How can a small helical protein cover a greasy surface that is bordered by charges? This site on a CBS domain-containing protein is largely helical and rich in leucine and valine, but it also includes arginines, acidic residues and loops. A binder must bury the hydrocarbon while leaving polar groups either a partner or access to water.

Target sequence: MHAVEMAEECPVVELDSNALDAVRMLAARRLPGIVVTDRAGCPQSILPASHVVRLLVPSYVRDDPSPAGVLDESMADRVADKLGGKTVRTLLPEKPSELPRVQADDTIVEVAAIMARLRCPLVAVMEDKRLLGVISASRLLELALSPH

Starting minibinder, two helices joined by a loop: PSLQELLEELLDLLDAEESTEFDVIAEAFEGRPYREFMRAVRRMERVQRAIERVERAIAEKIAQ

Every structure and every change in binding described here is computed, not measured. Each variant is compared with the reference, the best design so far, and edits always refer to the binder.

## Variant 1

Problem. Binder Phe22, in helix 1, lies against target Arg30 and Leu31. What does shrinking it with F22V do?

Solution. F22V is predicted to bind better and becomes the reference. Val22 keeps target Arg30 and exchanges Leu31 for Ala27. Binder Leu14 now reaches target Ala137, while binder Asp15 and the Ser19 backbone gain hydrogen bonds to target Ser138 and Arg30, respectively. Removing the ring may let the helix settle closer.

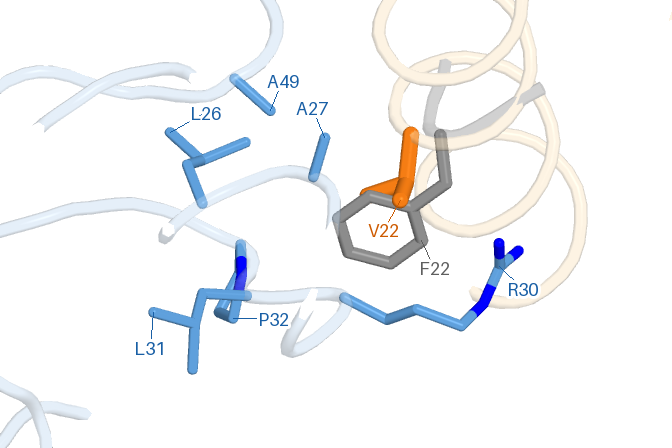
F22V, with the old side chain gray, the new one orange, and target residues including Ala27, Arg30 and Leu31 blue. Throughout, dashed lines are the polar contacts of just the one model drawn; the discussion ignores those that don't recur across predictions.

## Variant 2

Problem. E21Q replaces an acid in helix 1 with an amide of similar size. Does the charge matter?

Solution. E21Q ranks far lower and is dropped. Binder Glu21 rests against target Ser50 and Val53, whereas the glutamine variant cannot be placed reliably. The charge may matter, but these contacts do not explain why.

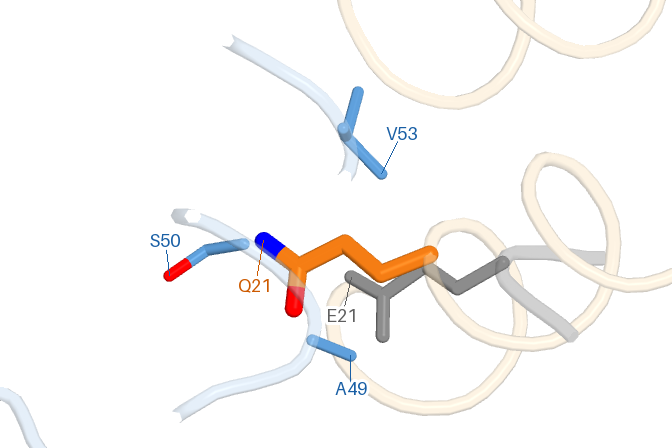
E21Q beside target Ala49, Ser50 and Val53.

## Variant 3

Problem. What follows when E45L makes a helix 2 residue hydrophobic?

Solution. E45L leaves predicted binding about the same, so the reference stands. Glutamate only grazes target Arg62, while leucine packs against it. The added packing may be offset by losing a negative charge near the arginine.

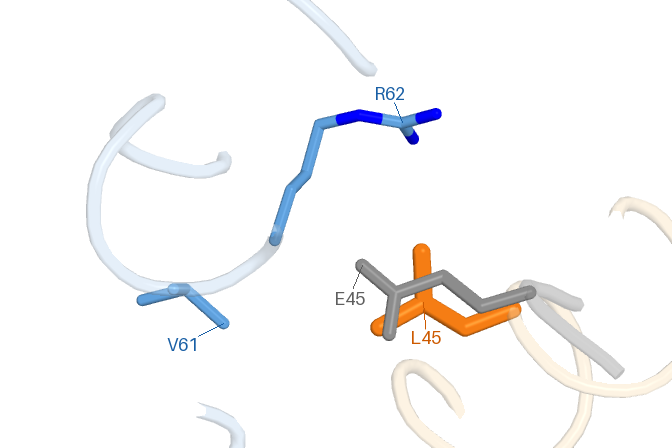
E45L near target Val61 and Arg62.

## Variant 4

Problem. Binder Val41, in helix 2, meets target Val57. How does the longer side chain of V41M fare?

Solution. V41M is predicted to bind far worse and is discarded. No dependable bound arrangement emerges. Both residues are hydrophobic, so the likely difficulty is fitting methionine into a space suited to compact valine.

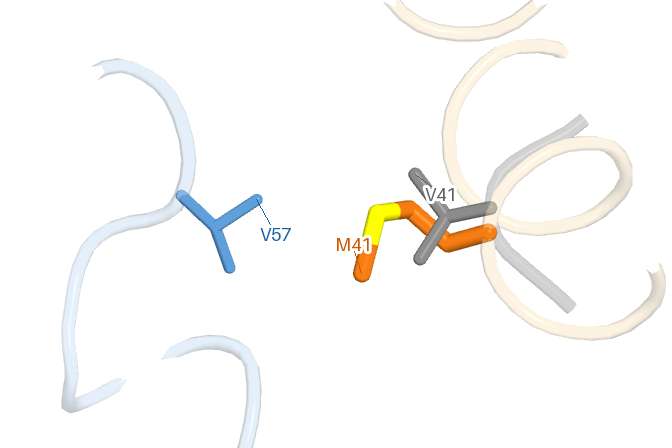
V41M opposite target Val57.

## Variant 5

Problem. F29Y adds a hydroxyl to a ring late in helix 1. What is the effect?

Solution. F29Y is predicted to destabilize the complex greatly, and the reference stays. Binder Phe29 sits among target Leu20, Val23, Arg24, Val79 and Leu83; with tyrosine, the binder's placement becomes uncertain. This mostly nonpolar patch may offer the hydroxyl neither room nor a partner.

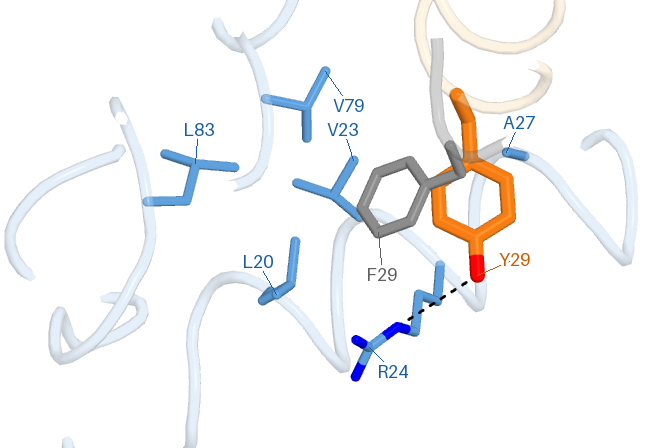
F29Y among target Leu20, Val23, Arg24, Val79 and Leu83.

## Variant 6

Problem. How does the target respond when D15R reverses a charge on helix 1?

Solution. D15R ranks higher and is carried forward. Aspartate's hydrogen bond to target Ser138 gives way to a salt bridge between arginine and target Glu142. A long, positive side chain probably suits this acidic neighbor better than a short, negative one.

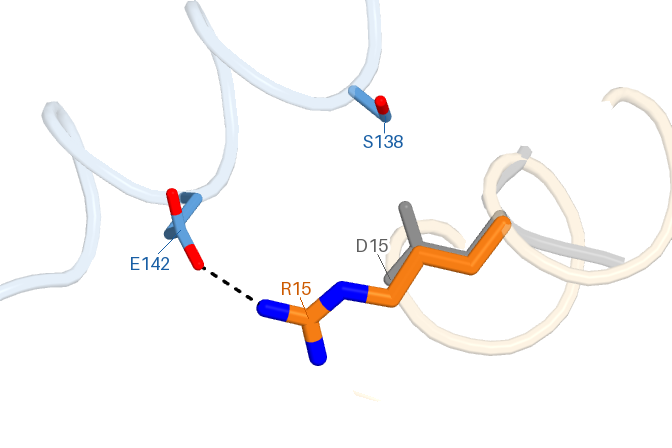
D15R with target Ser138 and Glu142.

## Variant 7

Problem. What happens when F29V replaces the binder's ring with a small branched side chain?

Solution. F29V is predicted to stabilize the complex and joins the reference. Of the ring's partners, Val29 retains only target Arg24, and binder Ile25 loses target Ala27 and Leu56. Lost contacts do not explain a gain. Taken with F29Y, the result suggests that an aromatic ring is a strained fit here.

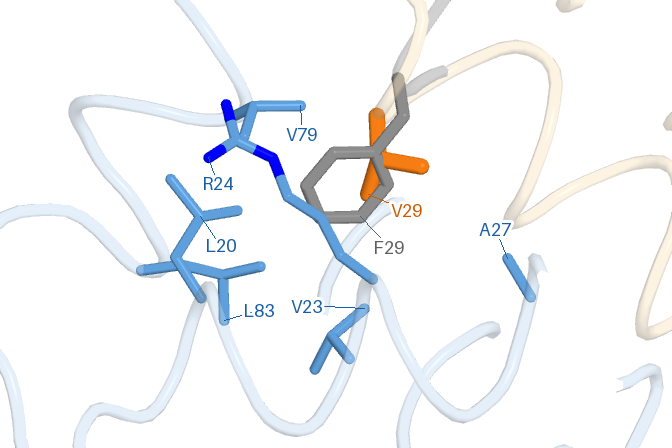
F29V with target Arg24 and nearby Leu20, Val23, Val79 and Leu83.

## Variant 8

Problem. Binder Arg32, in the loop, forms a backbone-to-backbone hydrogen bond with target Met75. Does the side-chain swap R32L matter?

Solution. R32L is predicted to bind worse and is not kept. The hydrogen bond disappears, leaving leucine just brushing target Met75. Binder Tyr34 also loses that methionine, although binder Ile25 regains target Leu56. The side chain may influence how the loop presents its backbone.

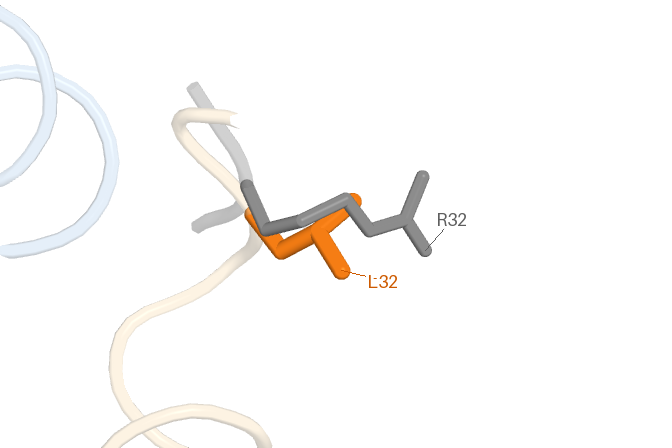
R32L, with no target residue close enough to be drawn.

## Variant 9

Problem. Q4L puts a hydrophobic residue near the start of helix 1. How does it rank?

Solution. Q4L ranks about level with the reference, which stays. Glutamine and leucine both merely skim target Leu145, so probably little extra surface is buried.

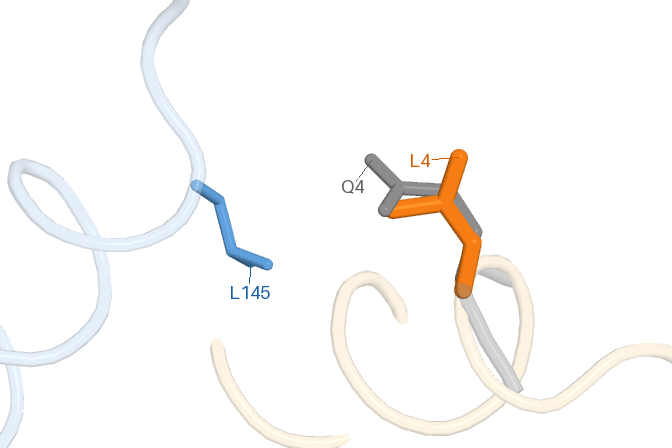
Q4L near target Leu145.

## Variant 10

Problem. Binder Ile25, in helix 1, nestles against target Ala49, Val52 and Val53. What does the larger, more polar ring of I25Y bring?

Solution. I25Y ranks far lower and is set aside. Tyrosine hydrogen-bonds to the backbone of target Leu26 and Leu31 and contacts Leu26, Ala27 and Ala49, but leaves both valines. Binder Ala28 gains a backbone bond to target Ala76, and binder Val29 replaces Val22 against target Ala27, while binder Ser19 loses its bonds to target Arg30. The ring seems to shift the helix at a cost the new bonds cannot repay.

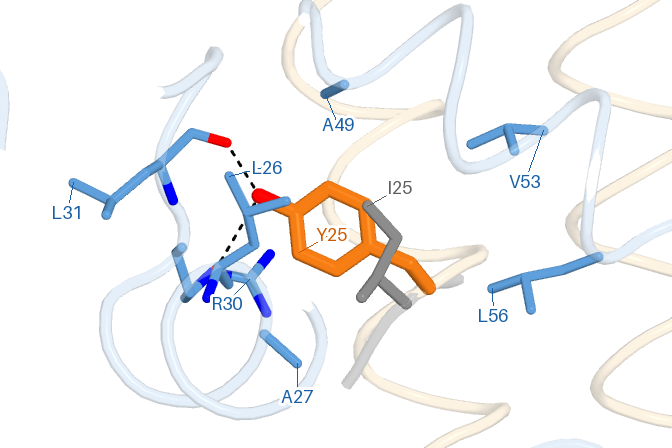
I25Y amid target Leu26, Ala27, Leu31, Ala49 and Val53.

## Variant 11

Problem. L14A trims a helix 1 side chain to a methyl group. What changes?

Solution. L14A makes little difference to predicted binding and is not adopted. Alanine still touches target Ser138, suggesting that leucine's extra carbons add little against this small polar residue.

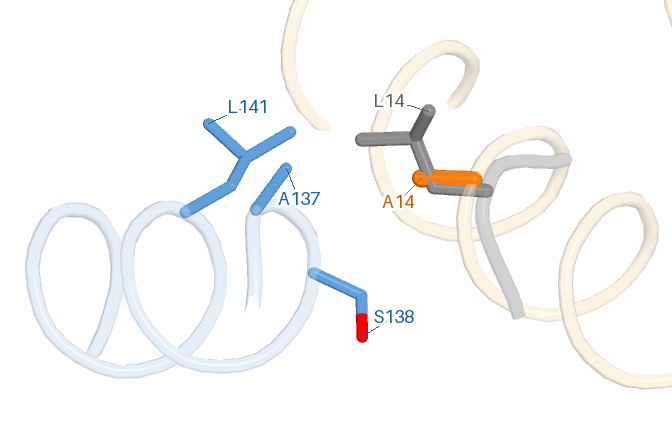
L14A beside target Ala137, Ser138 and Leu141.

## Variant 12

Problem. Binder Arg35, in helix 2, forms a salt bridge with target Asp72. What comes of removing its side chain with R35G?

Solution. R35G ranks about the same, and the reference is retained. Glycine makes no lasting target contact. The bridge may be worth little because water competes for both charges.

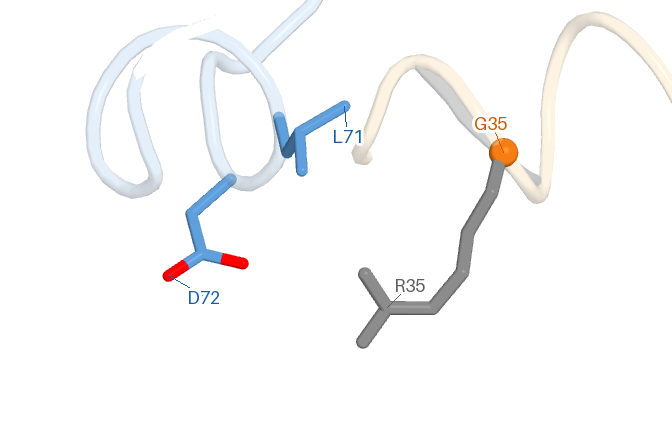
R35G near target Leu71 and Asp72.

## Variant 13

Problem. How does the binder's loop take P33Y, which exchanges proline for an aromatic residue?

Solution. P33Y is predicted to destabilize the complex severely and is rejected. Proline makes only glancing contact with target Glu73 and Ser74, yet the variant has no trustworthy docked structure. Proline's restricted backbone may shape the loop, or tyrosine may simply be too large.

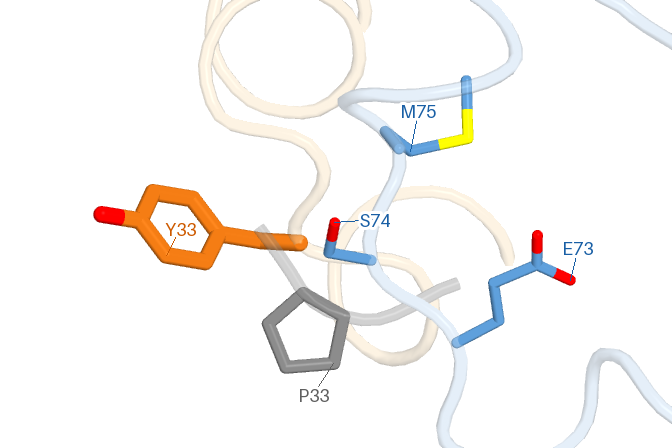
P33Y laid onto the reference's pose, with target Glu73, Ser74 and Met75.

## Variant 14

Problem. S19Q lengthens a polar side chain in helix 1. Does reach matter here?

Solution. S19Q is predicted to bind about as well, leaving the reference in place. Both residues hydrogen-bond to target Arg30 through backbone and side chain. Elsewhere, binder Arg35 gains a backbone bond to target Leu71 and binder Ala28 loses target Met75, changes that may cancel.

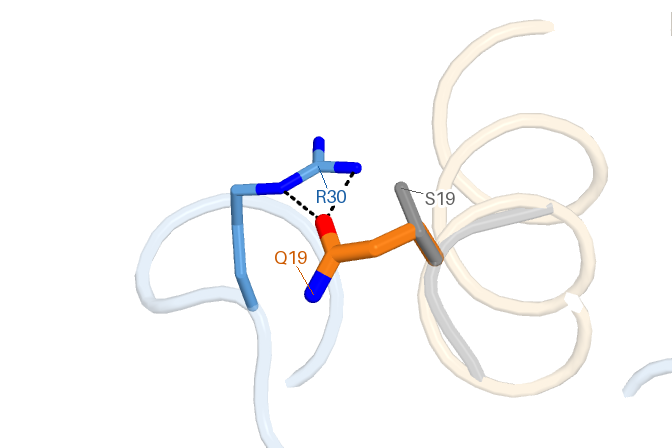
S19Q beside target Arg30.

## Variant 15

Problem. What does Y34L do by replacing a ring early in helix 2 with an aliphatic group?

Solution. Y34L leaves predicted stability essentially unchanged and is not carried forward. Packing moves from target Val70 and Met75 to Leu71, while the backbone bond to target Glu73 persists. That bond may matter more than which hydrophobic neighbor is covered.

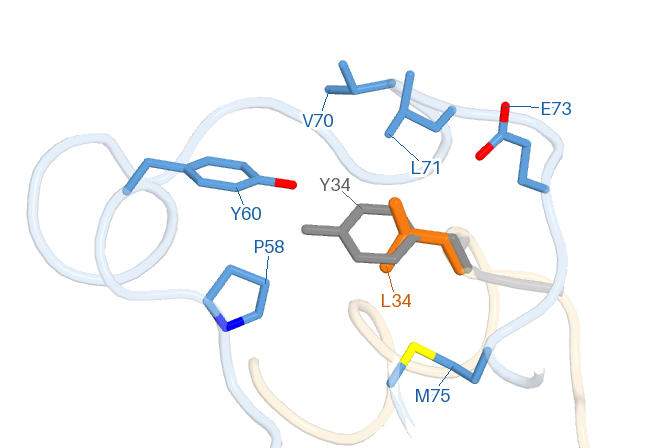
Y34L with target Val70, Leu71, Glu73 and Met75.

## Variant 16

Problem. Q4R places a long, positive side chain near the binder's amino terminus. How does it compare?

Solution. Q4R ranks roughly level, so the reference holds. Arginine lies against target Leu145 and hydrogen-bonds to its backbone. Binder Leu7 gains target Leu141, and binder Tyr34 gains target Val61 and Leu71. These added contacts leave the flat outcome unexplained.

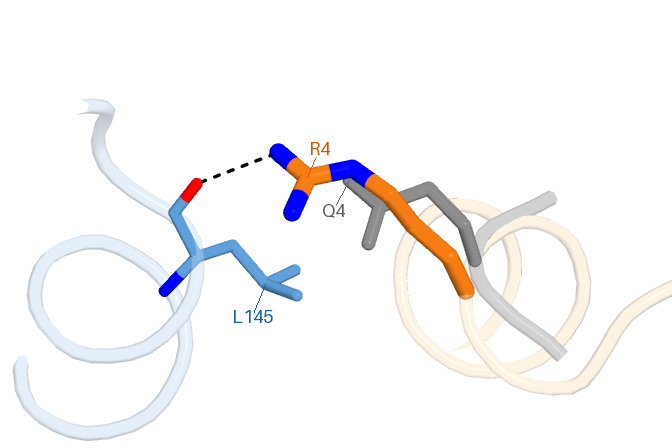
Q4R next to target Leu145.

## What the predictions favor

The best design carries F22V+D15R+F29V and is predicted to bind far better than the start, with a confidently modelled interface.

Final sequence: PSLQELLEELLDLLRAEESTEVDVIAEAVEGRPYREFMRAVRRMERVQRAIERVERAIAEKIAQ

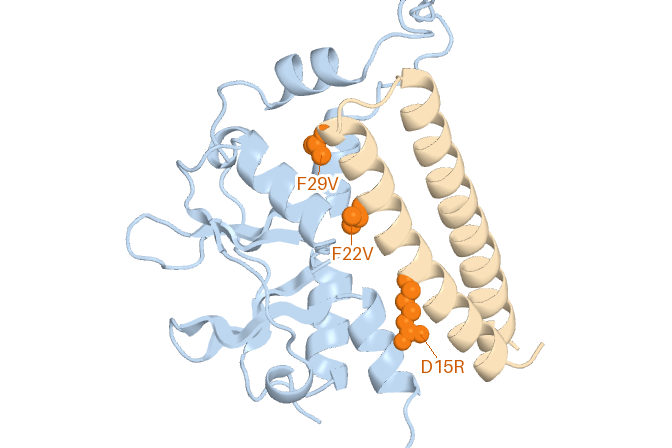
The whole final complex, with the target pale blue, the binder pale orange and the side chains of F22V+D15R+F29V as orange spheres.

The predictions favor a closely fitted hydrophobic center. Binder Val24, Ile25 and Met44 gather around target Val53, binder Phe37 and Val41 cover target Val57, and binder Leu7, Leu10 and Leu11 cover the patch formed by target Leu141 and Leu145. Compact valine is preferred to phenylalanine at binder positions 22 and 29.

Around that center, they favor binder Arg15 facing target Glu142, glutamate at binder position 21, and binder Ser19 and Asp23 as polar partners for target Arg30. The binder's loop does best with Arg32 and Pro33, beside backbone bonds to target Glu73 and Met75.

Binder positions 4, 14, 19, 34, 35 and 45 tolerate the edits tried. The changes to avoid are extra bulk at 25, 29 and 41, an amide at 21, and replacements in the loop.